# Fitting a minibinder to an actinomycete sigma factor

The target is a sigma factor from Actinomycetes, or possibly one domain of it. Sigma factors direct bacterial RNA polymerase to promoters.

Target sequence: MTPAEGSDAAATVGDLVAAVHREHWGRVVAATVGTAGDLDTAEDCAQRAFERALETWRPATVPSNPVGWLVRTARNHALDLHRRGG

The site is a mostly helical patch of small and nonpolar residues, bordered by charged ones. A 91-residue minibinder faced it with its second and third helices and the loop that follows them.

Starting binder: MLREFLEEFKSAIAESEDEEFREVGEYILEGIEDLYNNRARRARERGFSEEEIRREVKNLISMYLKLFERYPFRGSEFFYDFLARFLRRLE

Modelled complex:
């Protein structure tokens, strides 16, 4: 099936992101909460980082350290929120 | 007291063979240190209040405790126990 080849690549990234979310969500939130200032904001920033991973990762470009990428992305978003408010 | 407590935490993180545990611990330390240093600086600029700073640090610690209750992961019980002891010392 021709669509399966393209779908396999997308499903593989989606499966990876889902596995990271299942196994490491607490770590990403914990690494973000000090920057975010409250738990709800940290969860929102972490969720946005996972959404961005789904949008931008491809099999050839998945970061070698996916959790580190997610943490950095979530913290950068939290910093942007504080810089704009400040 | 705070510095000694944070040094004990840093030592426990550095001695762990679990890289993921160390990474999370370092982020927690960074968050606490940034908050404490930035809030202490701001309090000095606006007029120092130890109670305000202590309350803000206690709120941050309580937030971490709540997070680890909601999202436990391998090793998070160590962070919980350590931060709970820290919170008691701030009282």
């Amino acid at each position: 099936m021709t669509p399966a080849e393209g779908s396999d690549a997308a499903a593989t990234v989606g499966d990876l992101v889902a596995a990271v979310h299942r196994e490491h969500w607490g770590r990403v939130v914990a690494a973000t909460v000090g920057t975010a200032g409250d738990l709800d904001t940290a969860e929102d920033c972490a969720q946005r980082a996972f959404e961005r991973a789904l949008e931008t990762w491809r099999p050839a470009t998945v970061p070698s350290n996916p959790v580190g990428w997610l943490v950095r992305t979530a913290r950068n978003h939290a910093l942007d929120l504080h810089r704009r408010g400040g | 007291m705070l510095r000694e407590f944070l040094e004990e935490f840093k030592s426990a993180i550095a001695e762990s063979e679990d890289e993921e545990f160390r990474e999370v611990g370092e982020y927690i330390l960074e968050g606490i240190e940034d908050l404490y240093n930035n809030r202490a600086r701001r309090a000095r600029e606006r007029g120092f209040s130890e109670e305000e700073i202590r309350r803000e640090v206690k709120n941050l610690i309580s937030m971490y405790l709540k997070l680890f209750e909601r999202y436990p992961f391998r090793g998070s019980e160590f962070f919980y126990d350590f931060l709970a002891r820290f919170l008691r010392r701030l009282e």

The structures and binding outcomes described here were all computed rather than measured. Each round altered the best design so far, called the reference, and its substitutions were carried forward only if the prediction improved.

## The charged border and the nonpolar patch

In round 1, the E30→S variant was predicted to bind about as well as the reference. On binder helix 2, E30 had formed a salt bridge with target R75, whereas serine made no lasting contact. The bridge probably contributed little, as is common where water competes for the charges.

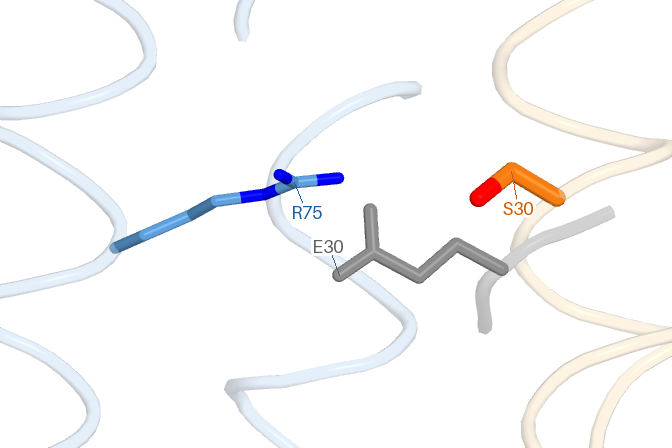
E30→S beside target R75, with the old side chain gray, the new one orange and the target's residues blue. Throughout, dashed lines are the polar contacts of just the one model drawn; the text follows the consensus of the predictions, so the two can differ.

Round 2 introduced Y64→P, and the modelled grip loosened. Proline still rested against target V33, but elsewhere binder Y27 left target A31 and helix 2 picked up contacts with target V67 and R72. Proline lacks the backbone NH that a helix uses for hydrogen bonding, so it may have distorted helix 3 and shifted the fit.

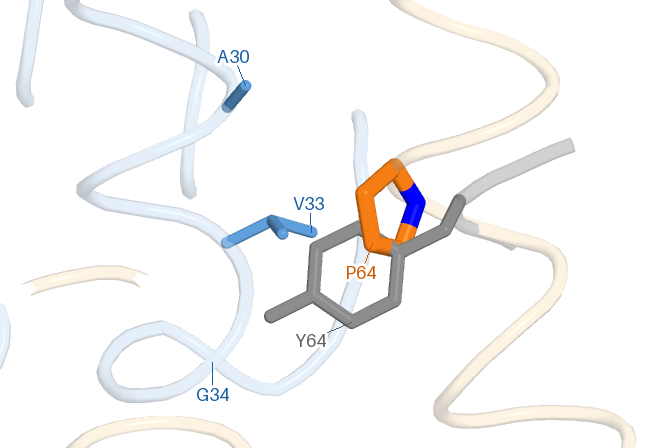
Y64→P with target A30, V33 and G34.

The prediction for E20→R in round 3 was essentially no change. On helix 2, the binder's glutamate had lain against target R27 and formed a salt bridge with it. Arginine paired with target E23 instead, while sitting near the like charge of R27, so the new attraction may only have offset the cost.

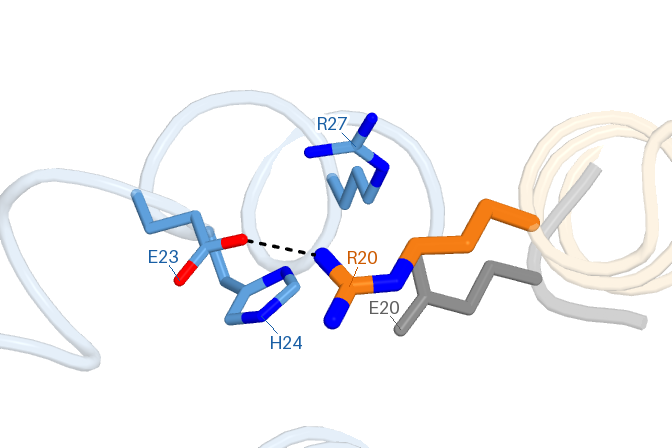
E20→R with target E23, H24 and R27.

Computed affinity after Y64→E in round 4 was about the same. Glutamate kept the contact with target V33 and also reached target A30, which binder L67 let go. The aromatic ring seemed dispensable here, perhaps because glutamate offers a short nonpolar stem and, unlike proline, suits a helix.

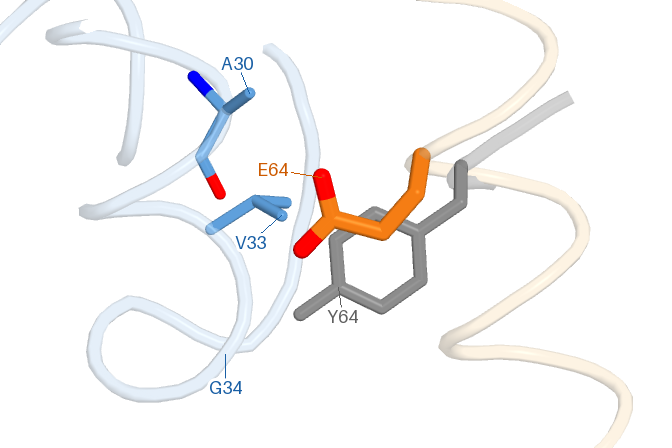
Y64→E with target A30, V33 and G34.

## The binder's loops and helix 3

In round 5, F48→I made the binder tighter in the prediction, and this variant became the reference. Neither side chain at this binder loop position kept up any contact with the target. An effect on the binder's own fold is possible, but the contacts do not explain the gain.

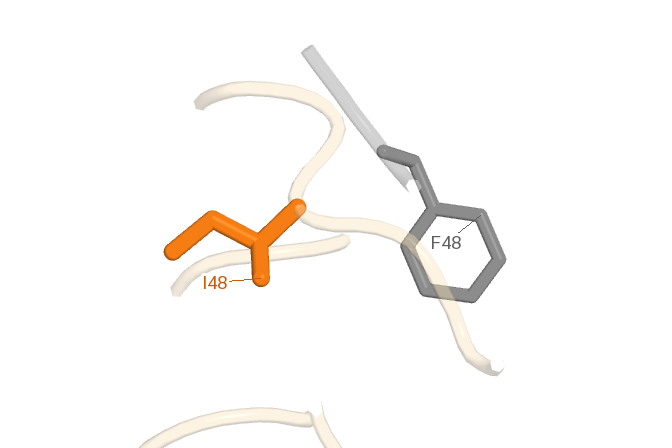
F48→I, with no target residue near enough to be drawn.

The E19→G + E20→F + Y71→F variant of round 6 was predicted to be a far worse binder than the reference. In the loop after helix 3, binder Y71 had nestled against target W25 and G26 and hydrogen-bonded to target E43. Phenylalanine, lacking the hydroxyl, lost touch with E43. Binder F20 still lay against target R27, while G19, away from the target, may have destabilized helix 2. The loss cannot be pinned on any one substitution.

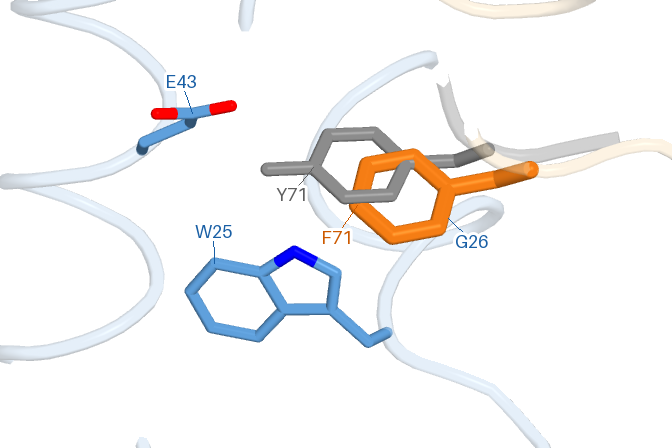
Y71→F with target W25, G26 and E43.

Round 7 combined E30→D + M63→V + Y71→P, and the expected grip weakened sharply. The binder could no longer be placed reliably, so its new contacts are unknown. Binder M63 had stretched across target V33, G37 and D38, and valine is shorter and less at home in a helix. That may have mattered, but the binder's partners for target R75 and E43 changed too.

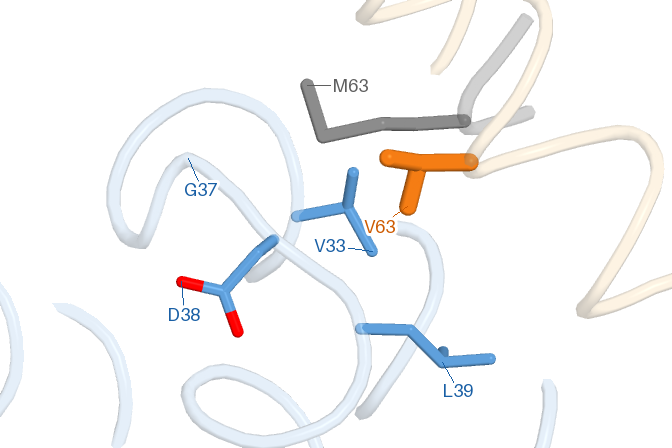
M63→V with target V33, G37, D38 and L39.

For L60→R in round 8, the prediction was a large gain, and the variant became the reference. On binder helix 3, leucine had just grazed target G34, and arginine brushed target V33, G34 and G37. Binder F73 gained contact with target R27, while some interactions disappeared, including the salt bridge from binder E23 to that arginine. The new side chain may suit the end of the target helix, where backbone carbonyls tend to be exposed, although such light contacts leave the size of the gain unexplained.

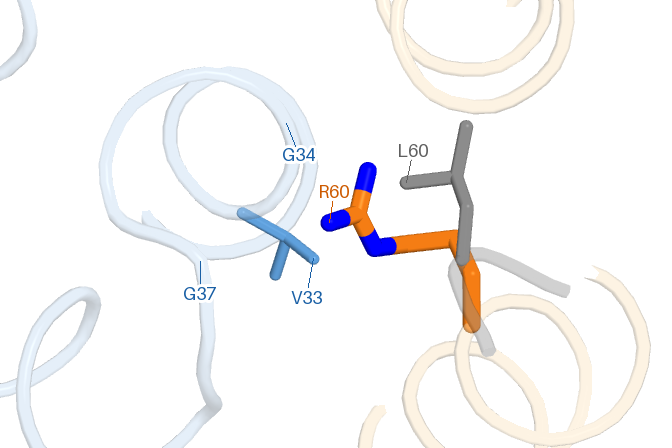
L60→R with target V33, G34 and G37.

Predicted affinity after F21→Y + R70→A + Y71→L in round 9 was far lower. Alanine removed binder R70's salt bridge to target E43, and leucine stayed against target W25 but gave up the hydrogen bond to E43. Binder position 21 only skimmed target R27, before and after. Leaving E43 without these partners is a plausible cause, though no substitution was tested alone.

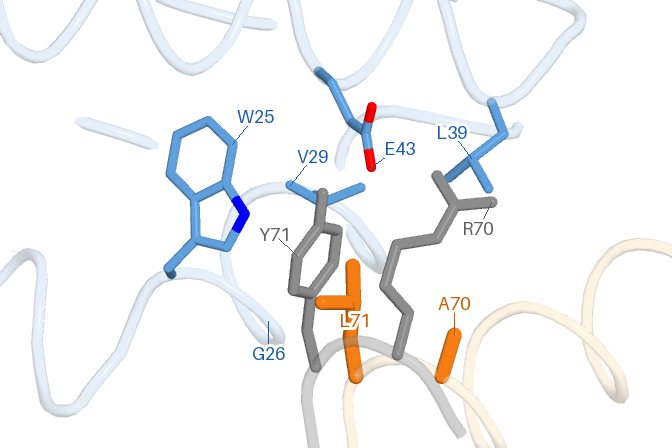
Y71→L and R70→A with target W25, G26, V29, L39 and E43.

## Along the central helix of the site

In round 10, Y27→L was expected to make the binder far looser than the reference. From helix 2, the binder's tyrosine had spanned target A31, V71 and R75, while leucine reached only A31. The long, flat ring probably bridges a gap between target helices that leucine cannot.

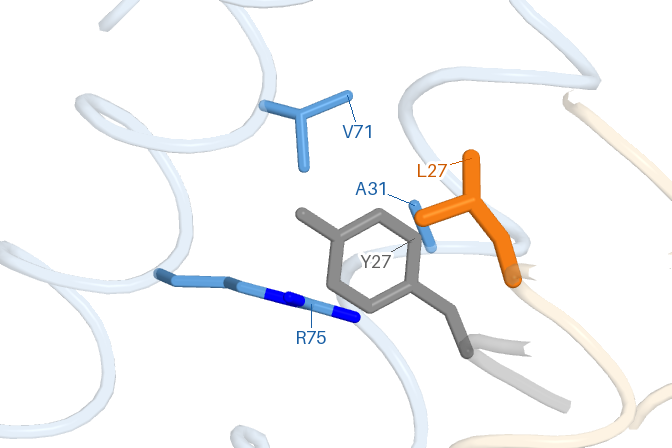
Y27→L with target A31, V71 and R75.

Round 11's V24→L variant was modelled as about equal to the reference. On binder helix 2, valine had touched target R27, and leucine added target A30 and A31. There seemed to be room for a slightly larger side chain, but the extra contact brought no clear benefit, so valine stayed.

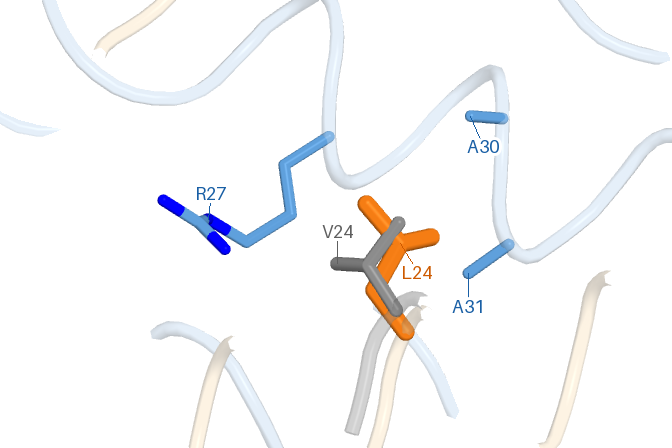
V24→L with target R27, A30 and A31.

Round 12 brought L67→Y, and the computed hold became much weaker. On helix 3, binder L67 had sat among target G26, V29, A30 and L39. Tyrosine kept these neighbors and even hydrogen-bonded to the G26 backbone, but binder V24, Y27 and F73 lost contact with target R27, R75 and G26, respectively. The larger ring may have wedged the surfaces apart.

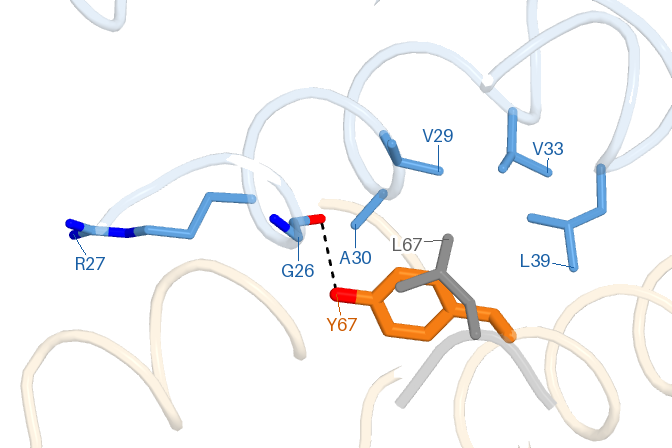
L67→Y with target G26, V29, A30 and L39 among its neighbors.

The predicted result of F21→Q + V24→W + Y64→E in round 13 was a large loss. No dependable bound arrangement emerged. Binder F21 and V24 had both been near target R27, where tryptophan may have been too bulky, and glutamine may have weakened the binder's own packing. Y64→E had been neutral alone in an earlier reference, which casts suspicion on the other two without separating them.

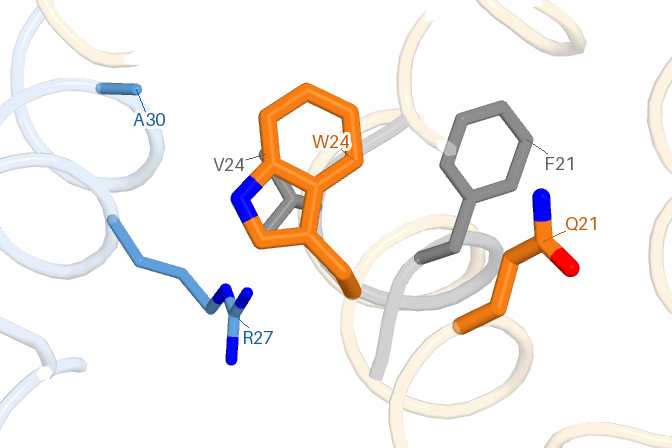
V24→W and F21→Q with target R27 and A30.

## Helix 3 and the adjoining loop

Modelled affinity after R60→K in round 14 was far lower. Where the binder's arginine had brushed target V33, G34 and G37, lysine grazed only G34, as leucine once had. Positive charge alone was apparently insufficient, and arginine's longer reach or broad guanidinium group may set it apart from both.

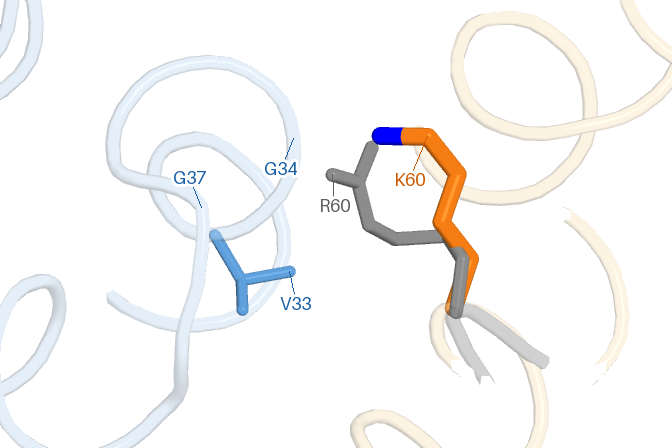
R60→K with target V33, G34 and G37.

In round 15, L67→P gave a binder predicted to be looser than the reference. Proline held on to target V29, A30 and L39 but traded G26 for V33, and binder E20 lost its salt bridge to target R27. A distorted helix 3 could explain the shift. Together with the tyrosine result, this suggests that leucine's shape suits the spot.

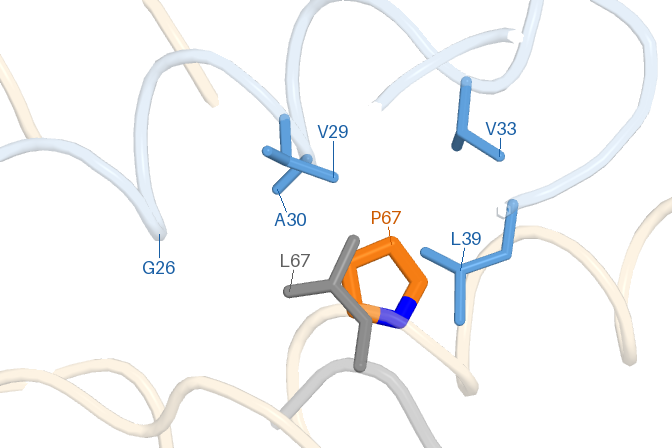
L67→P with target G26, V29, A30, V33 and L39.

The F5→L + K10→R + Y64→F variant of round 16 was computed to bind far worse. Binder F64 met target A30 and V33, much as the tolerated glutamate had, and binder Y71 lost its packing against target E43. Positions 5 and 10, on binder helix 1, had no persistent target contact before or after. Changing them may have disturbed the fold, but the contacts do not settle the cause.

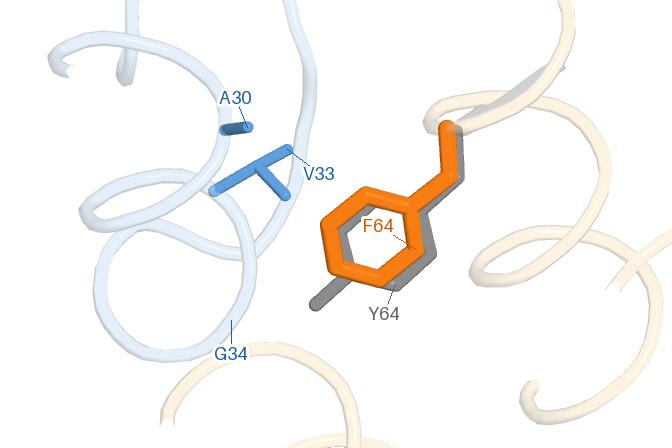
Y64→F with target A30, V33 and G34.

Round 17 introduced E26→H + Y71→D + E91→Q, and the predicted grip tightened, making this the reference. Binder positions 26, on helix 2, and 91, at the chain's end, stayed clear of the target. Binder D71 still touched target W25, but replaced the hydrogen bond to target E43 with a nearby like charge, normally a penalty. Meanwhile, binder R60 settled against target V33, and binder Y64 and F68 against target A30. That closer fit may have outweighed the repulsion, though no single substitution can take the credit.

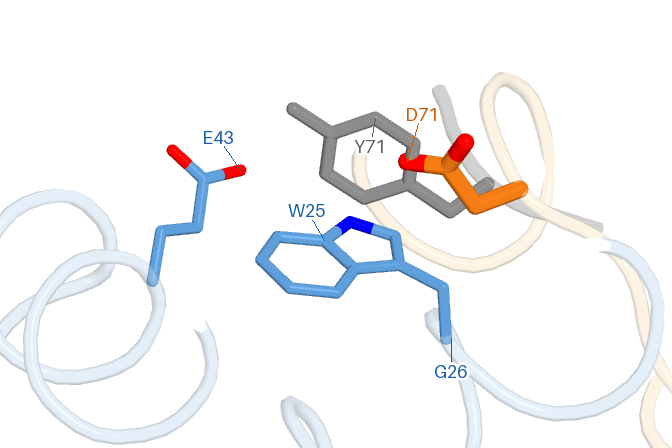
Y71→D with target W25, G26 and E43.

## The whole interface

The best design came from round 17 and carried E26→H + F48→I + L60→R + Y71→D + E91→Q. It was predicted to bind far better than the starting design, with a confidently modelled interface.

Final binder: MLREFLEEFKSAIAESEDEEFREVGHYILEGIEDLYNNRARRARERGISEEEIRREVKNRISMYLKLFERDPFRGSEFFYDFLARFLRRLQ

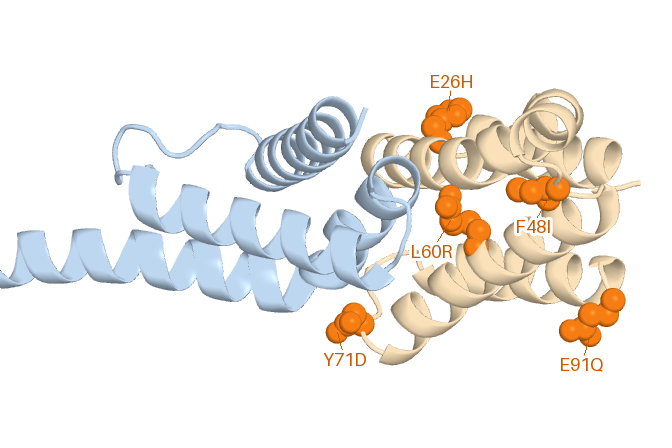
The final complex, with the target pale blue, the binder pale orange and the side chains that differ from the start as orange spheres.

## What this target wants from a binder

The predictions favor a close nonpolar fit over target G26, V29, A30, V33 and L39. Leucine at binder position 67 sat at its center, supported by Y64, F68 and F73, while tyrosine at binder position 27 reached across target A31, V71 and R75. They also favor arginine over leucine or lysine at binder position 60 and, away from the interface, isoleucine over phenylalanine at 48.

There was more freedom elsewhere on the binder: taken singly, arginine at 20, leucine at 24, serine at 30 and glutamate at 64 barely moved predicted binding. Binder position 71 stayed against target W25 without needing to be tyrosine, although it was only ever changed in combination. Keeping binder R70 opposite target E43 and M63 beside target D38 looks prudent, on similarly indirect evidence.

The predictions argue against proline within helix 3, a bulky ring at binder position 67 and a shorter side chain at binder position 27. They also caution against judging a substitution by its own contacts, since an added hydrogen bond can come with a poorer fit across the rest of the interface.